One arginine on the target gathers an unusual amount of attention at this site: a tryptophan, an asparagine and an aspartate of the starting binder all touch it. The target is a hemerythrin-like domain-containing protein from Betaproteobacteria, and the binder is a minibinder of 64 residues. Structures and binding outcomes alike are computed, judged by how a model rates each interface; nothing here is measured.

Target sequence: MRNPFSTETVGFDTPIAMLIACHDRVRHYAALLPKLAEHVSTHGADAEAARAAAAVLRYFDVAAPLHHQDEDDLLFPLLHERGDEALRGAIDELHAEHDVLGAQWQALRPALIALTEGRAATLGEDAARCFASDYPAHAAREELEVYPCVAVLLSTGELADIGRRMADHRSTQQVKK

Starting binder: MEGNSLREAWKEVISFLVNQYPEERLEELMEELEEAYEEDNHEEFNKLADKLEDLFIKLEIKYI

Co-folded model of the target and the binder:
């Protein structure tokens, strides 16, 4: 399967594939956190810890919020409006989980920042493990219960528009920084 | 002695990202990274990992 990020067609041709690709990145970056916590507890705040912390921070500070914004602003409202009671309930729960995951991330952030600066810090092993478990479970539920409804509930034109707006979110985010 | 799994997990993340952007330049760097990992060459591994991460930032992989 071709990498969906490798062509100029990534935008409006493949918005659900883009969301799933983000989930795959979430799984990989989140898995670093328990390993980083263990590494810091045994080796301290060394250069390897700083490098891993910086990578995790860059991903979850920027890409993960954009992913939730794509869903909350563009995808979930249309599916919620058009779906049955079960789909609406799942979307309500998943939307609320975005806030919970955001709070878990904010709790992890200070230690990660310290590690990038070479300062001694303790990354909570239980908090890291919970985040590394909870986020993939959240993503899997979206993939199992929500995304399959897209082909039934949305037209190809609506999907293309969602793809363009996802790209706009990224352009606007870069300019505001 | 104690295994250090952070470097292994880091290699897996980088490998995944390279597969999302299968360019010859990235694939060559990934092959070098895997070789450094297998040789337990920490200095070369870290140098290559930094170079790959800088390229990913330029490719805006983190925003999707």

That arginine is R51 of the target. Binder W10 lies against it, binder N46 hydrogen-bonds to it, and binder D50 forms a salt bridge with it. The rest of the site is mostly helical and mixes greasy patches with charge. Binder helix 1 runs along it: L6 sits among target K35, L36, H39, E48 and A52, V13 meets H28, Y29 and L32, and F16 meets D24, R25 and H28. Binder helix 3 brings D50, E53 and I57 to target R51 and R58. Each mutant below is compared with the working design, meaning the best design so far.

### Q20E

The edit is at the end of binder helix 1 that lies near target R25. In the starting design, Q20 only grazes target F5, A21 and R25.

With Q20E applied, binding to the target is presumably maintained, so the working design keeps Q20. The new E20 forms a salt bridge with target R25 but also sits close to target D24, another acid. The attraction and the repulsion probably offset each other. The pose also shifts, and binder W10 loses its contact with target A55.

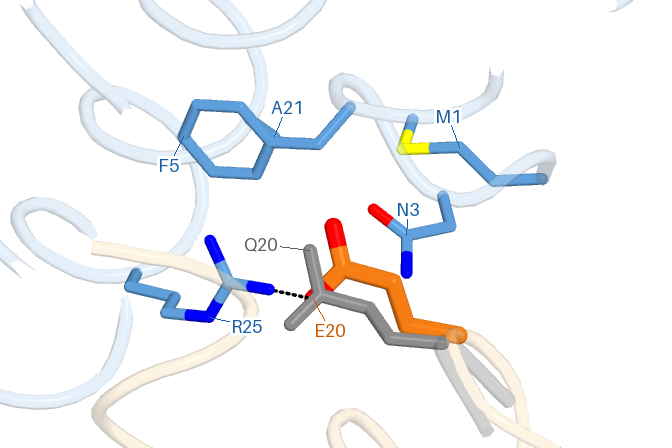
Q20E in close-up, with the old binder side chain in gray, the new one in orange, and target residues including F5, A21 and R25 in blue. Each close-up shows one of several predicted models, with close polar atoms joined by dashes; the text counts only contacts that most of the models share.

### K62R

The edit is in the C-terminal loop of the binder. K62 has no lasting contact with the target.

Under the K62R mutant, interaction with the target is predicted to be unaffected, and K62 stays. R62 finds no steady partner either. Swapping one positive side chain for another probably changes little when neither has anything to hold. Elsewhere, binder Q20 now hydrogen-bonds to target R25, and binder I64 rests against the same arginine.

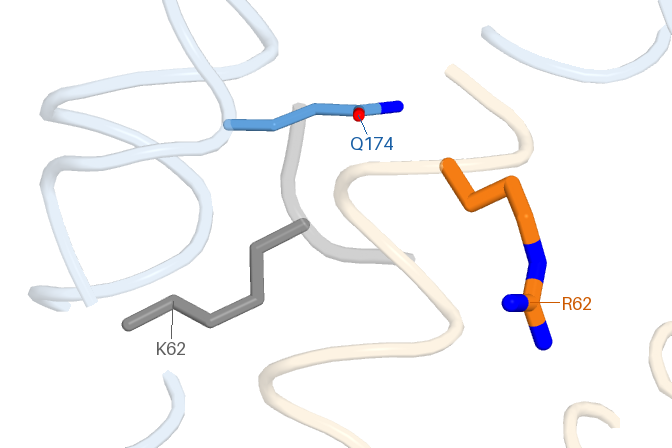
K62R in close-up, with the old binder laid onto the new pose and target Q174 drawn.

### Q20S

This edit returns to position 20 of the binder, where Q20 has only light contact with target F5, A21 and R25.

Predicted verdict for the Q20S mutant: an equivalent binder. Q20 remains in the working design. The shorter S20 brushes target N3 and R25 and does little else. Since the glutamine's own contacts are slight, trimming it probably costs little.

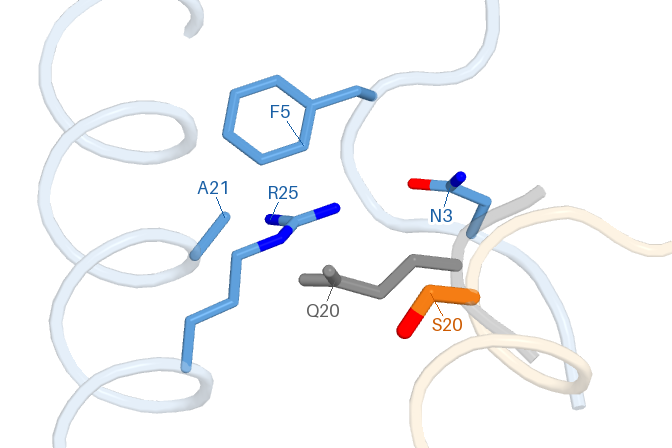
Q20S in close-up, with target N3, F5, A21 and R25 drawn.

### L6P

The edit is near the start of binder helix 1. L6 is buried against target K35, L36, H39, E48 and A52, the widest set of contacts made by any binder side chain in the starting design.

With L6P applied, binding to the target is presumably reduced, and by a large margin. The working design keeps L6. The model offers no trustworthy pose for this mutant, so there are no new contacts to read. A likely reason is that proline's compact ring cannot replace the leucine side chain in this greasy contact.

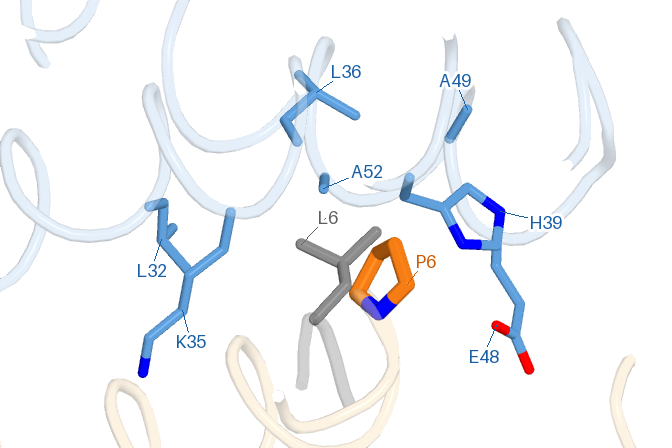
L6P in close-up, with target K35, L36, H39, E48 and A52 among the residues drawn.

### L6M

The same binder position now takes methionine, which is also hydrophobic but longer and more flexible. The leucine it replaces touches target K35, L36, H39, E48 and A52.

Under the L6M mutant, interaction with the target is predicted to be disfavoured, plainly but not drastically. L6 stays. M6 keeps target L36, H39 and E48 and adds L32, but loses K35 and A52. The flexible side chain probably settles less neatly here than leucine does. A new contact between binder L17 and target Y29 does not make up the difference.

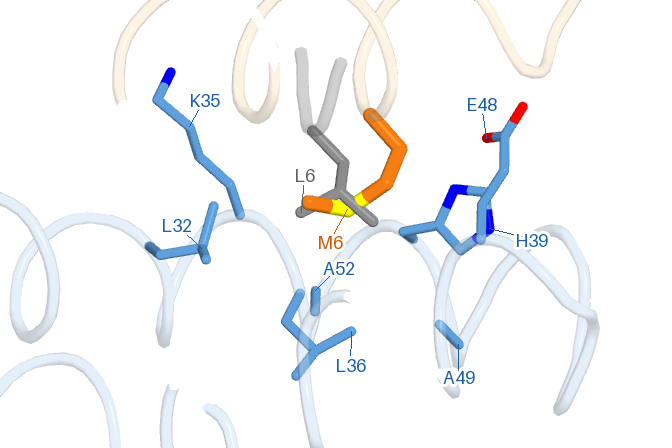
L6M in close-up, with target L32, K35, L36, H39, E48 and A52 among the residues drawn.

### L6H

Here the leucine at binder position 6 gives way to histidine, a polar ring. The contacts at stake are again target K35, L36, H39, E48 and A52.

Predicted verdict for the L6H mutant: a badly impaired binder. The working design is unchanged. No reliable pose comes out, so the fate of the side chain is unknown. A polar ring is probably a poor substitute for leucine against target L36 and A52.

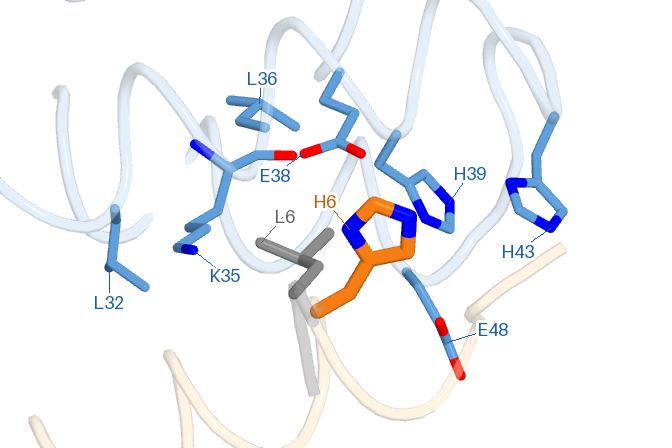
L6H in close-up, with the mutant laid onto the earlier pose and target K35, L36, H39 and E48 among the residues drawn.

### V13P

The edit falls in the middle of binder helix 1. V13 lies against target H28, Y29 and L32.

With V13P applied, binding to the target is presumably much reduced, and V13 is retained. Again the model settles on no dependable pose. Proline inside a helix removes a backbone hydrogen bond and tends to bend or break it, which would probably disturb the whole row of helix 1 contacts.

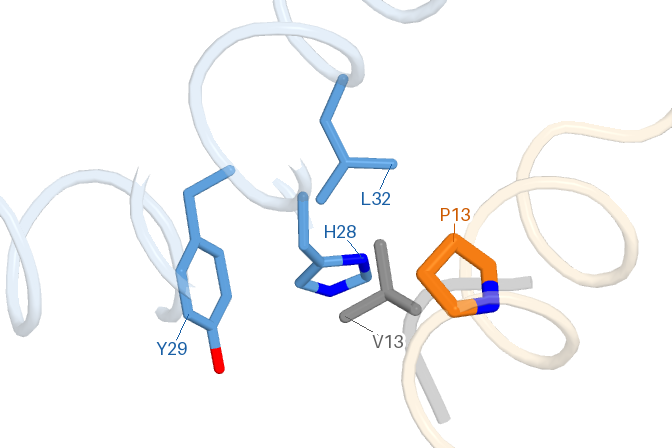
V13P in close-up, with target H28, Y29 and L32 drawn.

### H42N

The edit is on binder helix 3. H42 has just a passing contact with target E48.

Under the H42N mutant, interaction with the target is predicted to be unaffected, and H42 stays. N42 has no steady contact at all. So little is made by the histidine that its loss probably matters little. Binder I64 picks up a contact with target R170.

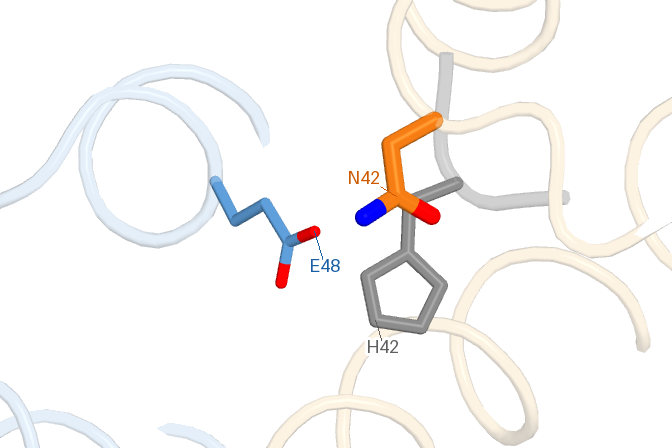
H42N in close-up, with target E48 drawn.

### K62F

Binder position 62 comes up again, this time with an aromatic side chain. As before, K62 has no lasting contact with the target.

Predicted verdict for the K62F mutant: an improved binder, by a clear step. F62 joins the working design. The new ring lies against target Y29 and Y59, where a greasy aromatic side chain probably finds better company than lysine. Binder L17 also reaches target Y29, and the side chain of binder Q20 hydrogen-bonds to target R25 and to the backbone of target A21. Binder N46 loses its hydrogen bond to target R51.

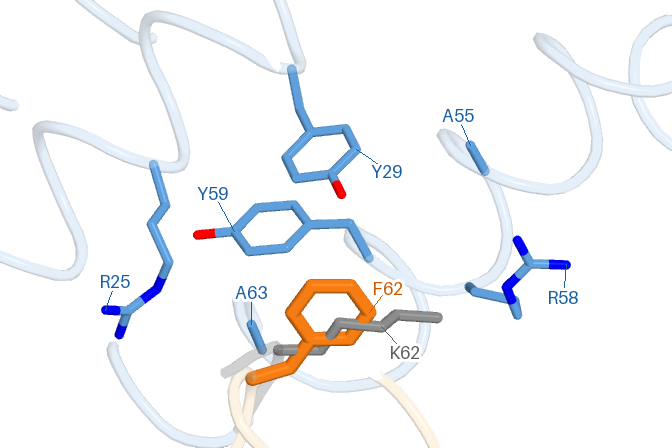
K62F in close-up, with target Y29, R58 and Y59 among the residues drawn.

### E53L

The edit is on binder helix 3. In the working design, E53 hydrogen-bonds to target Y29 and forms a salt bridge with target R58.

With E53L applied, binding to the target is presumably reduced, a plain loss, so E53 stays. L53 makes only faint contact with target R51 and A55. Leucine has no charge or polar group with which to replace either of the glutamate's bonds, which probably explains much of the drop. The pose shifts too: binder N46 regains hydrogen bonding to target R51, while binder L17 lets go of target Y29.

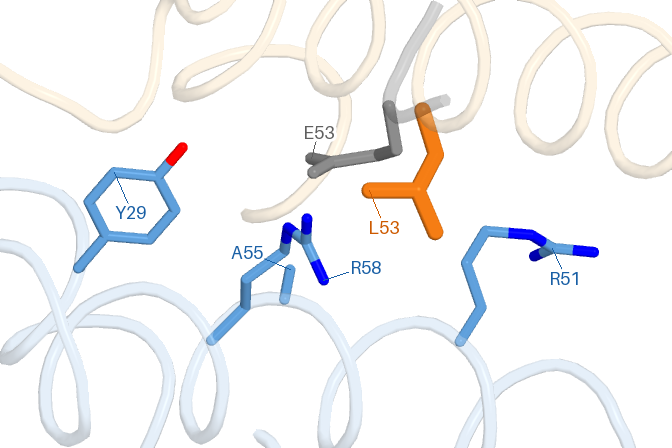
E53L in close-up, with target Y29, R51, A55 and R58 drawn.

### D50E

The edit lengthens an acid on binder helix 3. D50 forms a salt bridge with target R51.

Under the D50E mutant, interaction with the target is predicted to be favoured, clearly so, and E50 enters the working design. E50 keeps the salt bridge and also lies along target R51. The longer side chain probably meets the arginine more fully. Its neighbors rearrange as well: binder D54 takes up a salt bridge with target R58, while binder E53 gives up its own and packs against target Y29 and A55.

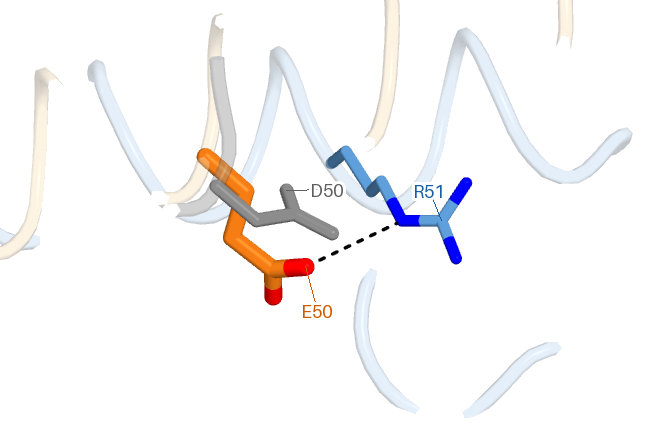
D50E in close-up, with target R51 drawn.

### L6V

Binder position 6 is tried with valine, a shorter hydrophobic side chain. L6 still touches target K35, L36, H39, E48 and A52.

Predicted verdict for the L6V mutant: an impaired binder, by a plain margin. L6 is kept. V6 holds on to four of the five contacts but misses target A52, probably because it is too short. Nearby, binder R7 loses its salt bridge with target E48, W10 its contact with A52, and V13 its contact with L32.

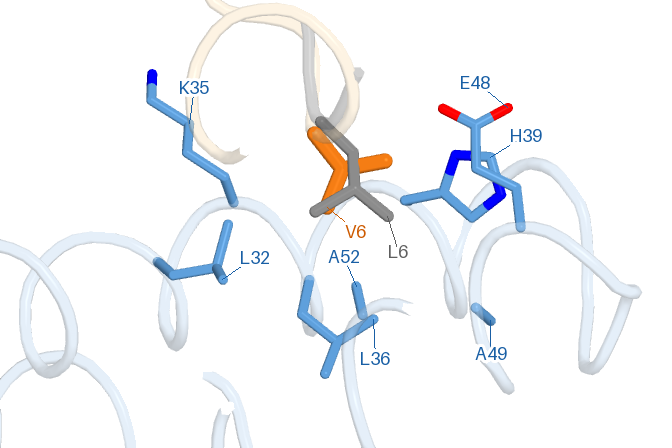
L6V in close-up, with target K35, L36, H39, E48 and A52 among the residues drawn.

### I57F

The edit is further along binder helix 3. I57 rests on target R58.

With I57F applied, binding to the target is presumably enhanced, again by a clear step, and F57 is carried forward. F57 keeps target R58 and adds V62. The larger hydrophobic ring probably covers more of this patch. The backbone of binder E53 gains a hydrogen bond to target R58, while binder N4 loses its packing on K35 and binder R7 its salt bridge with E48.

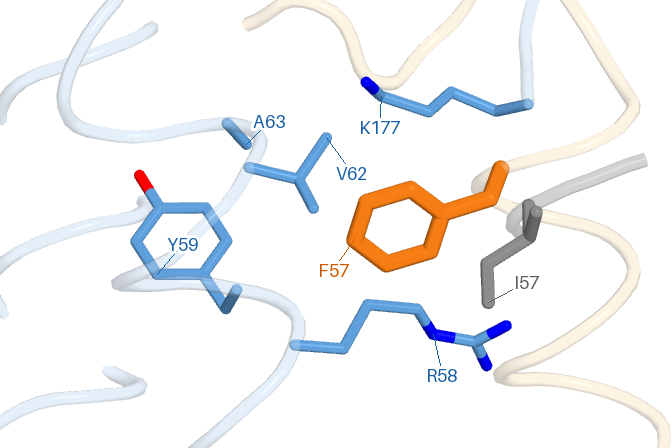
I57F in close-up, with target R58 and V62 among the residues drawn.

### Y63Q

The edit is in the C-terminal loop of the binder. Y63 packs against target L66, R170 and Q174, and its backbone hydrogen-bonds to R170.

Under the Y63Q mutant, interaction with the target is predicted to be strongly disfavoured, and Y63 stays. Q63 merely skims target A167 and R170. Glutamine lacks the aromatic surface of tyrosine, which is probably a large part of the loss. The pose shifts, and new salt bridges from binder E53 to target R58 and from binder E60 to target R25 do not rescue it.

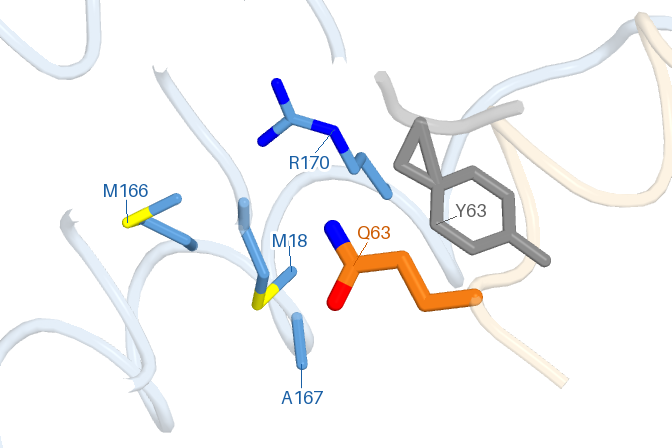
Y63Q in close-up, with the old binder laid onto the new pose and target M18, A167 and R170 among the residues drawn.

### I64Q

The edit is at the last residue of the binder. I64 packs against target M18.

Predicted verdict for the I64Q mutant: an equivalent binder, so I64 remains. Q64 has only light contact with target M18 and R25. The contacts alone don't explain why the weaker packing costs nothing; this end of the chain may simply contribute little.

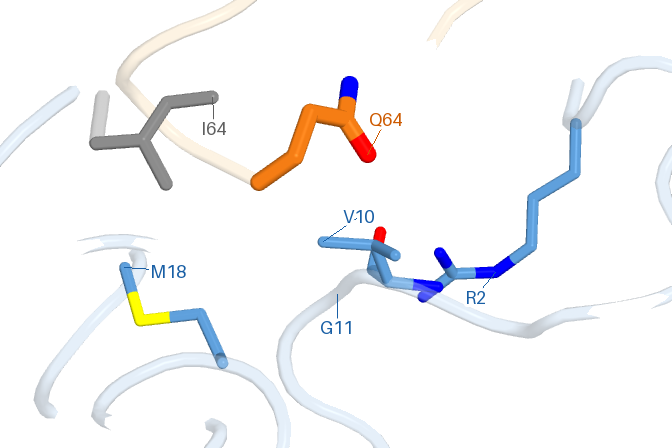
I64Q in close-up, with the old binder laid onto the new pose and target M18 among the residues drawn.

### The final design

The best design overall is the I57F mutant, which carries K62F, D50E and I57F together. It is predicted to bind far better than the starting design.

Final binder: MEGNSLREAWKEVISFLVNQYPEERLEELMEELEEAYEEDNHEEFNKLAEKLEDLFFKLEIFYI

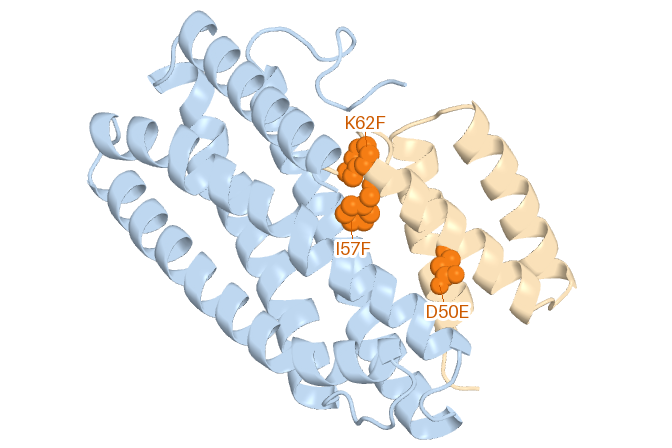
The whole final complex, with the target in pale blue, the binder in pale orange, and the side chains that differ from the start as orange spheres.

### What this target wants from a binder

The predictions favor leucine at binder position 6, against target K35, L36, H39, E48 and A52. Methionine and valine are hydrophobic too, yet both lose ground and both miss A52; proline and histidine do far worse. Binder position 13 needs a residue that suits a helix, and proline is to be avoided. Valine works there, but no other alternative is tested.

Across from target R51 and R58, the predictions favor acids on binder helix 3. At position 50, glutamate is preferred to aspartate, though neighboring contacts change with it. At position 53, glutamate is preferred to leucine.

Aromatic side chains do well at three binder positions: F57 over target R58 and V62, F62 beside target Y29 and Y59, and Y63 against target L66, R170 and Q174. At 62, arginine brings no gain over lysine, so a positive charge seems to offer little there. At 63, glutamine is a poor replacement.

Binder positions 20, 42 and 64 look tolerant of the few changes tried, which makes them less promising places to seek large gains.